Student: A phenylalanine sits on a strand of this target, an E3 ubiquitin protein ligase from Pancrustacea, and several side chains of our 91-residue minibinder gather around it.

The target is: MEEYQSQIGEAQTLLGEKTAALERENFRLRRVQEEVAALRRRLERAQRMELAGTADEVLQEEVREYKEQLTCPSCKVKKKDAVLTKCFHVFCFDCLRTRYETRQRKCPKCNAAFGANDYHRLYLS

The starting binder is: SPVRVDIMGYEIIFRYDPERREYILEARDERTGNIARAYAHLNSEGYYEISVQFNDEPPRYLFRAPAEGANIKNMIRVMLLIALRVLDENQ

Co-folded model of the target and the binder:
């Protein structure tokens, strides 16, 4: 009888300790989840503010200049039909291929380096 | 909230769809009623997949670009260029 009562008491103490530890970990988890949610909301607002402050002006400027800028700014002869995917600048494919093959592997507009997988023809038709 | 621009005979709408994780640029040619859409879809590998759609035809994949550190203004410029070129080449 005394041995079983002692075992029950030890088990109840252990259960209490595990319950308290679980509650502390759950509290920590909830606080981390709240912080993550707050950070996500802040990031989303910053992204929307950046786009709202720039997208309208960018779109208007690009439409106004669209027909005047149909040709490659590097050679000024062939039409824009290729993109550098790291910087999103656009040129004719021949200019980008030639620069790659002659080891002049930097964007003609922003000087960003580009590799073999960083320039692509735009197949729009 | 979408950005809406009506200029030089084009109606342009630029928006983000959080459920599809993609930027969408729609350009409608007011003279013909044709619509071109450019999509920048964020995939699970951290790339924007760029595709274009003319009217109700199936979208066509064009290229992908790293999303981390992407110049969003330049991406918008390319999406607009793509949409306008598709409109002009399908007249």
């Amino acid at each position: 009888m005394e041995e079983y009562q002692s075992q029950i008491g030890e088990a109840q103490t252990l259960l209490g300790e595990k319950t308290a530890a679980l509650e502390r970990e759950n509290f920590r988890l909830r606080r981390v989840q709240e912080e993550v949610a707050a950070l996500r909301r802040r990031l989303e607002r910053a992204q929307r503010m950046e786009l709202a402050g720039t997208a309208d002006e960018v779109l208007q400027e690009e439409v106004r200049e669209y027909k005047e800028q149909l040709t490659c700014p590097s050679c000024k002869v062939k039409k824009k039909d290729a993109v550098l995917t790291k910087c999103f600048h656009v040129f004719c494919f021949d200019c980008l291929r030639t620069r790659y093959e002659t080891r002049q592997r930097k964007c003609p507009k922003c000087n960003a380096a580009f590799g073999a997988n960083d320039y692509h023809r735009l197949y729009l038709s | 909230s979408p950005v809406r621009v009506d200029i030089m005979g084009y109606e342009i709408i630029f928006r983000y769809d959080p459920e599809r994780r993609e930027y969408i640029l729609e350009a409608r040619d007011e003279r013909t009623g044709n619509i071109a859409r450019a999509y920048a879809h964020l995939n699970s590998e951290g790339y924007y997949e760029i595709s274009v759609q003319f009217n109700d035809e199936p979208p066509r994949y064009l290229f992908r670009a790293p999303a981390e550190g992407a110049n969003i203004k330049n991406m918008i410029r390319v999406m607009l260029l793509i949409a306008l070129r598709v409109l002009d080449e399908n007249q």

Tutor: That is the target's Phe88, and the site also runs along its neighboring helix. Every structure here, and every gain, loss or tie, is a computed estimate rather than a measurement. Each step mutates the reference, our best binder so far.

Student: Say we make Met75Phe in the binder's helix, where methionine rests against the target's Phe88. Gain, loss, or no real change?

Tutor: A large predicted loss, with no reliable placement on the target. The rigid ring is probably too bulky for that space. We keep methionine.

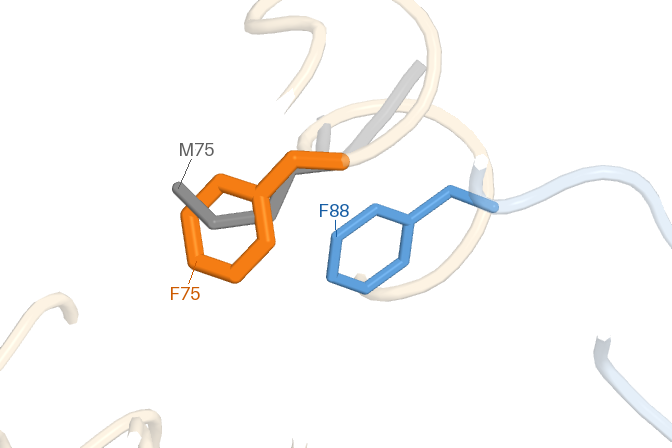
Met75Phe beside the target's Phe88, with the old side chain gray, the new one orange and target residues blue. Each close-up shows one of several predicted models, with close polar atoms joined by dashes; the text goes by what most predictions agree on, which may be fewer bonds.

Student: Met8, in a binder loop, contacts the target's Val63 and Arg64. What happens to binding with Met8Ala?

Tutor: Predicted binding stays put. Alanine only grazes Val63, so the long side chain seems to add little. The reference is unchanged.

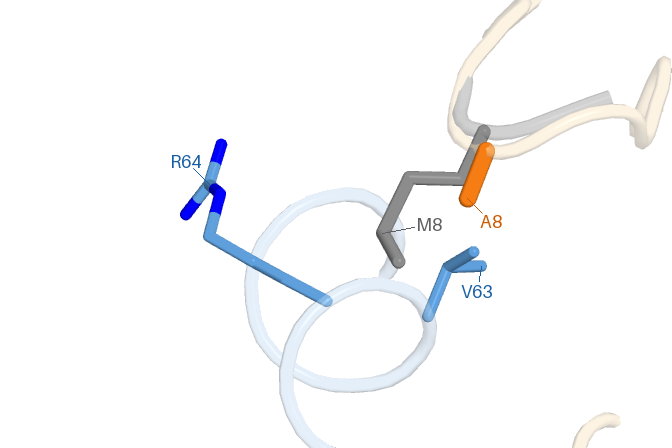
Met8Ala with the target's Val63 and Arg64.

Student: On a binder strand, Leu62 touches the target's Leu124, and Phe63 nestles among its Val83, Thr85, Phe88, His120 and Leu122. Is Leu62Ala/Phe63Leu a stronger binder?

Tutor: No, it is predicted to be far weaker, and its position becomes uncertain. Shrinking both side chains probably leaves this largely nonpolar patch underfilled, though we cannot divide the blame. Both are discarded.

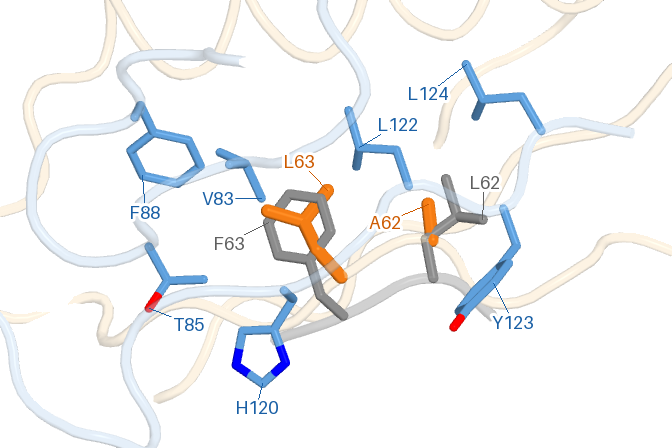
Leu62Ala/Phe63Leu laid onto the earlier design's pose, near the target's Val83, Phe88, His120, Leu122 and Leu124.

Student: Say we make Phe14Leu/Glu26Gln, both on strands. Phe14 meets the target's Leu51, while Glu26 has no lasting partner. Gain, loss, or neither?

Tutor: A predicted gain, giving a new reference. Leu14 only brushes the target's Leu51, Ala55 and Leu59, and Gln26 still has no partner. The binder's Lys73 gains a hydrogen bond to the target's Thr54, but other contacts disappear, so the cause is unclear.

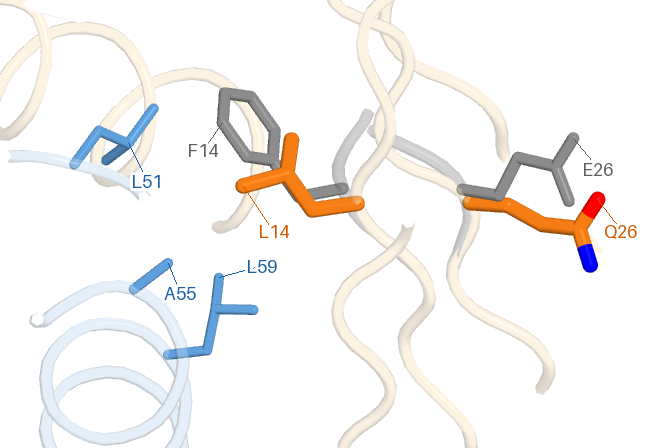
Phe14Leu/Glu26Gln with the target's Leu51, Ala55 and Leu59.

Student: What happens with Phe63Arg/Ile72Leu? Phe63 occupies the patch around the target's Phe88, and Ile72, in the binder's helix, skims the target's Gln47 and Leu51.

Tutor: Predicted binding falls sharply, and no dependable arrangement emerges. Burying arginine's charge among nonpolar groups is the likelier culprit, although it is not tested alone. The reference stands.

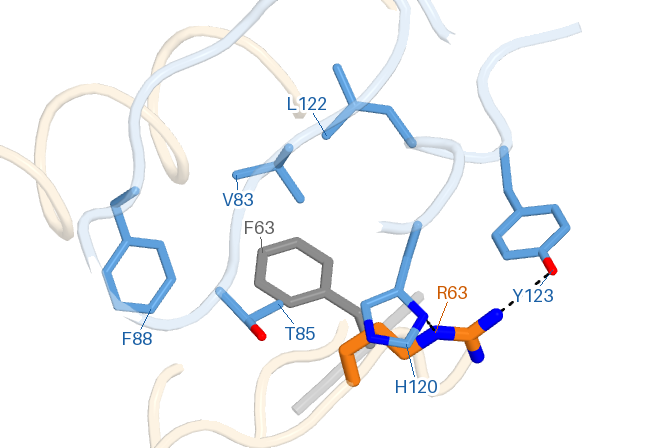
Phe63Arg with the target's Val83, Thr85, Phe88, His120 and Leu122.

Student: The binder's strand residue Arg60 hydrogen bonds to the backbone of the target's Tyr123 and Leu124. Its helical Leu80 contacts the target's Leu59, Glu62 and Val63. Is Arg60Tyr/Leu80Asn stronger?

Tutor: No, it is expected to bind about as well, so neither is adopted. Tyr60 makes only glancing contact, while Asn80 touches Leu59 and Glu62 and hydrogen bonds to Leu59's backbone. Both positions may be tolerant, or the effects may cancel.

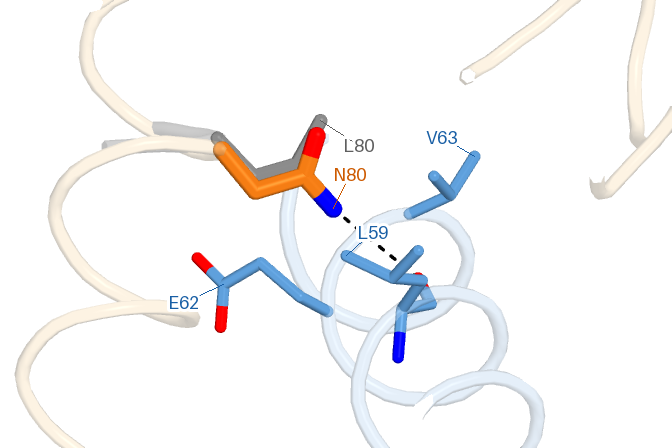
Leu80Asn with the target's Leu59, Glu62 and Val63.

Student: Say we make Met75Leu/Leu80Ile, changing the binder's contacts with the target's Phe88 and with its Leu59, Glu62 and Val63. Which way does it go?

Tutor: A computed gain, and both carry forward. Leu75 still meets Phe88, and Ile80 keeps Leu59 and Glu62. The binder's Val3 and Leu14 now lie against Leu59, and its Ile12 against Val63. The pair may seat the strands more snugly on the target's helix.

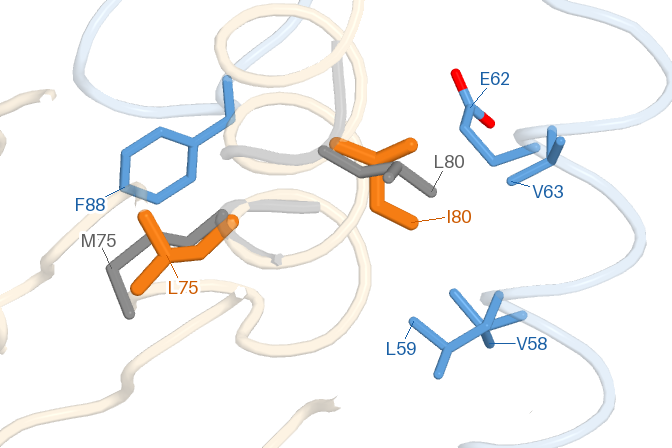
Met75Leu/Leu80Ile with the target's Leu59, Glu62, Val63 and Phe88.

Student: In the binder's helix, Ile76 touches the target's Leu51, and Leu81 its Tyr66 and Val90. What happens with Ile76Phe/Leu81Gln?

Tutor: Binding decreases in the prediction, so we keep neither. Phe76 reaches the target's Thr54 as well as Leu51. Gln81 hydrogen bonds to the target's Glu62 but abandons Tyr66 and Val90, and that bond may not repay the lost nonpolar contact.

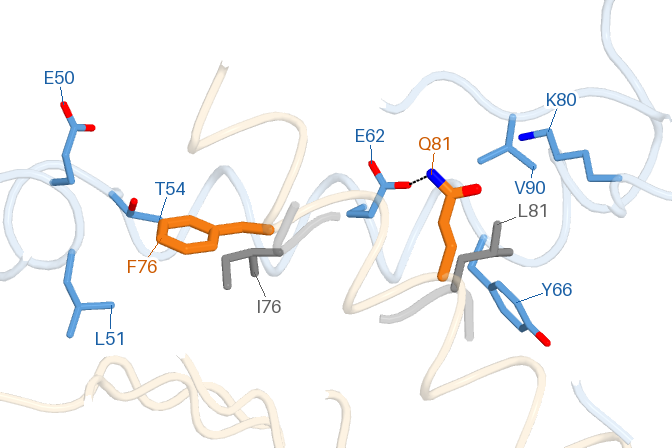
Ile76Phe/Leu81Gln with the target's Leu51, Thr54, Glu62, Tyr66 and Val90.

Student: Is Ile12Lys/Leu75Val/Asp88Glu stronger? Ile12, on a strand, covers the target's Leu59 and Val63. Leu75 meets the target's Phe88, and the binder's helical Asp88 hydrogen bonds to the target's Tyr66.

Tutor: No, it is modelled as far weaker, with no trustworthy fit, and is dropped. Lysine brings charge to a greasy surface, valine shortens the reach toward Phe88, and glutamate could misalign the hydrogen bond. Any of these might be responsible.

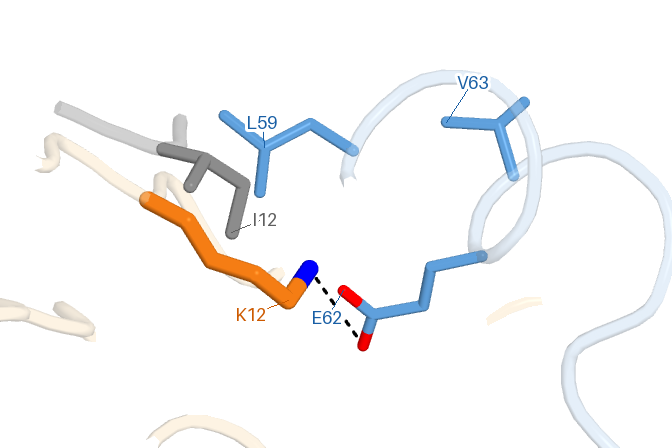
Ile12Lys with the target's Leu59, Glu62 and Val63.

Student: Say we make Arg4Asn/Tyr10Trp/Ile12Phe in the binder's strands. Arg4 grazes the target's Asp56, Tyr10 skims its Val63, Tyr66 and Lys67, and Ile12 covers its Leu59 and Val63. Gain, loss, or a tie?

Tutor: A predicted loss, so the reference holds. Asn4 has no steady partner, Trp10 leans on Val63 and Tyr66, and Phe12 keeps isoleucine's partners. The binder's Val3 and Val5 lose contacts, so the larger rings may be prying that strand away.

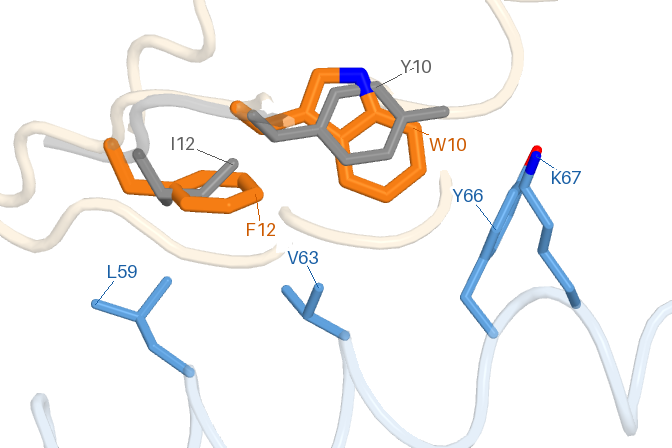
Tyr10Trp/Ile12Phe with the target's Leu59, Val63, Tyr66 and Lys67.

Student: Glu89, near the end of the binder's helix, forms a salt bridge with the target's Lys79. What happens with Glu89Tyr?

Tutor: Computed binding decreases. Tyrosine touches the target's Ser125 but cannot offset Lys79's charge. Since this mutation comes alone, it suggests the salt bridge is useful. Glutamate stays.

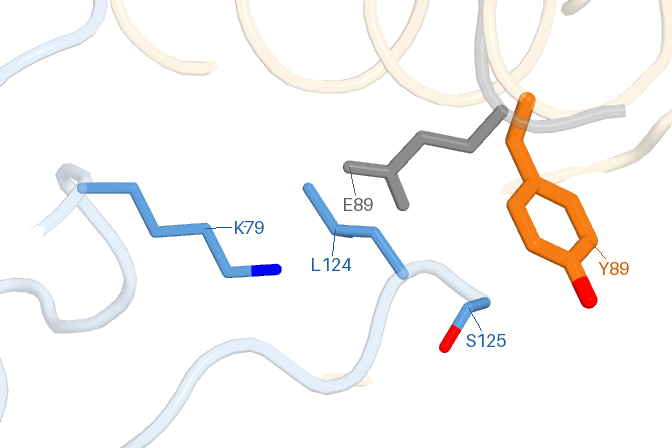
Glu89Tyr with the target's Lys79, Leu124 and Ser125.

Student: Is Leu84Asn/Arg85His, in the same helix, stronger? Leu84 contacts the target's Val63 and Tyr66. Arg85 touches its Tyr66 and Leu124 and hydrogen bonds to its Lys80 backbone, but sits near the like charge of Lys79.

Tutor: No, it is predicted to be weaker, and the binder shifts. Asn84 hardly reaches Tyr66, while His85 hydrogen bonds to Lys79 and touches the target's Tyr123. Losing nonpolar cover over Tyr66 and Leu124 may explain it. Neither is kept.

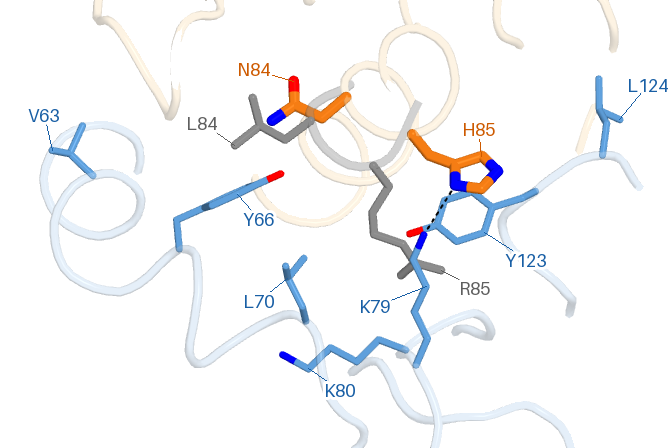
Leu84Asn/Arg85His with the target's Val63, Tyr66, Lys79, Tyr123 and Leu124.

Student: Say we make Arg85Met alone, replacing that same arginine beside the target's Tyr66, Lys79, Lys80 and Leu124. Gain, loss, or no real change?

Tutor: A predicted gain, and it becomes the reference. Methionine gives up the bond to Lys80 but, unlike histidine, keeps Tyr66 and Leu124. It probably preserves the useful packing of arginine's long stem without the repulsion from Lys79.

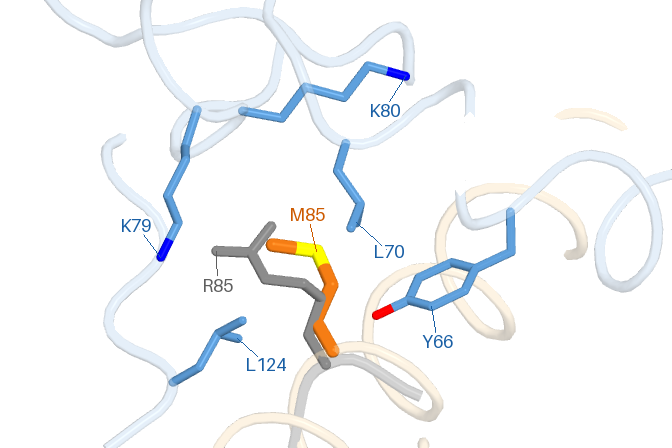
Arg85Met with the target's Tyr66, Lys79, Lys80 and Leu124.

Student: What happens with Ile7Gln/Ile72Leu/Leu81Phe? Ile7, on a strand, touches the target's Gln60 and Val63, Ile72 its Gln47, and Leu81 its Tyr66 and Val90.

Tutor: Modelled binding increases, and all three carry forward. Gln7 keeps its partners and hydrogen bonds to Gln60's backbone, Leu72 adds the target's Leu51, and Phe81 adds its Lys80. Each could contribute. Leu72 is tolerated here, which points further toward Arg63 in the earlier pairing.

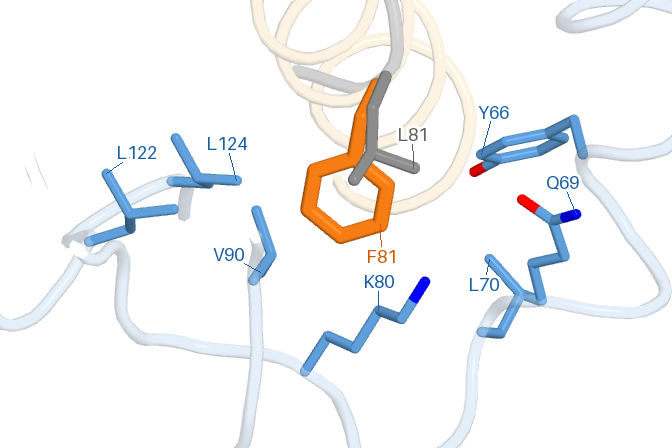
Leu81Phe with the target's Tyr66, Lys80 and Val90.

Student: Is Gln7Arg/Phe81Leu stronger? It replaces the glutamine bonded to the target's Gln60 and the ring against its Tyr66, Lys80 and Val90.

Tutor: No, it is expected to be weaker, so the reference stays. Arg7 loses the hydrogen bond and lands beside the target's positive Arg64, while Leu81 no longer reaches Lys80. Repulsion and reduced packing are both plausible causes.

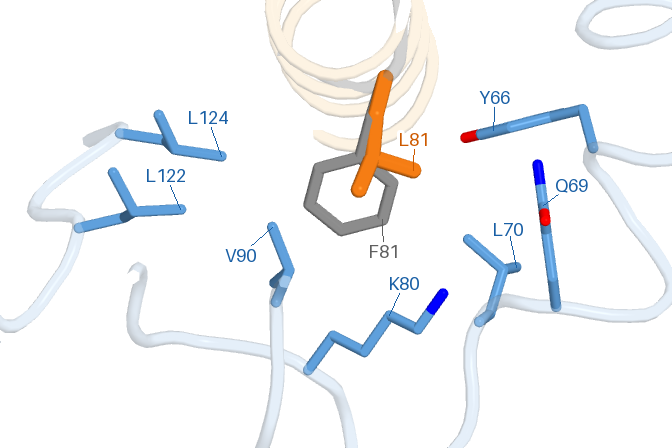
Phe81Leu with the target's Tyr66, Lys80 and Val90.

Student: Say we make Val5Gln, where the binder's first strand rests on the target's Leu59 and Gln60. Gain, loss, or neither?

Tutor: A predicted loss, so valine remains. Glutamine keeps Leu59 but loses Gln60. A compact, branched, nonpolar side chain probably suits both the strand and this surface better.

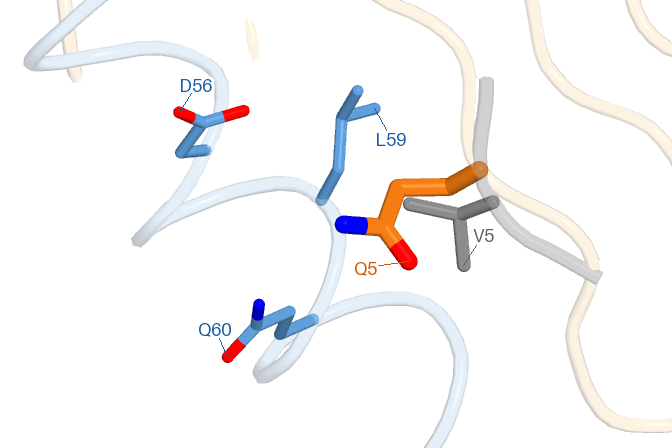
Val5Gln with the target's Asp56, Leu59 and Gln60.

Student: Which design comes out best overall?

Tutor: The one carrying Ile7Gln/Phe14Leu/Glu26Gln/Ile72Leu/Met75Leu/Leu80Ile/Leu81Phe/Arg85Met. Its interface is modelled with confidence, and it is predicted to bind far better than the start.

Its sequence is: SPVRVDQMGYEIILRYDPERREYILQARDERTGNIARAYAHLNSEGYYEISVQFNDEPPRYLFRAPAEGANLKNLIRVMIFIALMVLDENQ

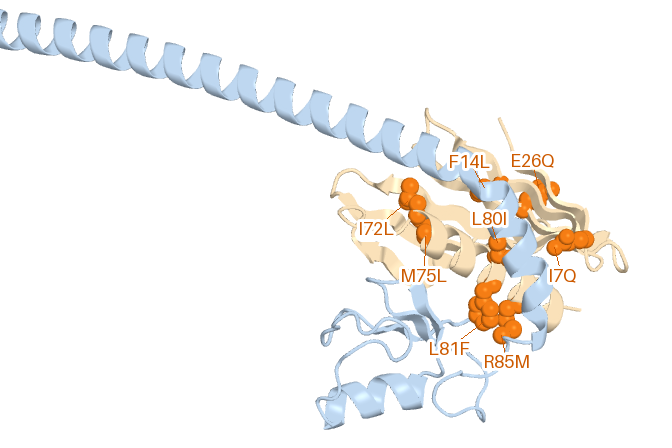
The final complex, with the target pale blue, the binder pale orange and side chains that differ from the start as orange spheres.

Student: So what does this target want from a binder?

Tutor: The predictions favor nonpolar cover on both parts of the site. Around the target's Phe88, they favor phenylalanine at binder position 63, with leucines at 62 and 75. Along the target's Leu51, Leu59 and Val63, they favor aliphatic side chains such as the binder's Val5, Ile12, Leu72, Ile76 and Ile80. Around the target's Tyr66 and Leu124, they favor the binder's Phe81, Leu84 and uncharged Met85. Polar groups fit where they have partners, as the binder's Glu89 does with the target's Lys79, and its Gln7 with the target's Gln60 backbone.

They disfavor a ring at binder position 75, glutamine at 5 and tyrosine at 89. They also argue against shrinking 62 and 63, putting charge at 12 or 63, and setting positive side chains beside the target's Lys79 or Arg64. Preferences drawn from combined mutations are less certain, and whether any of these designs really binds remains unknown.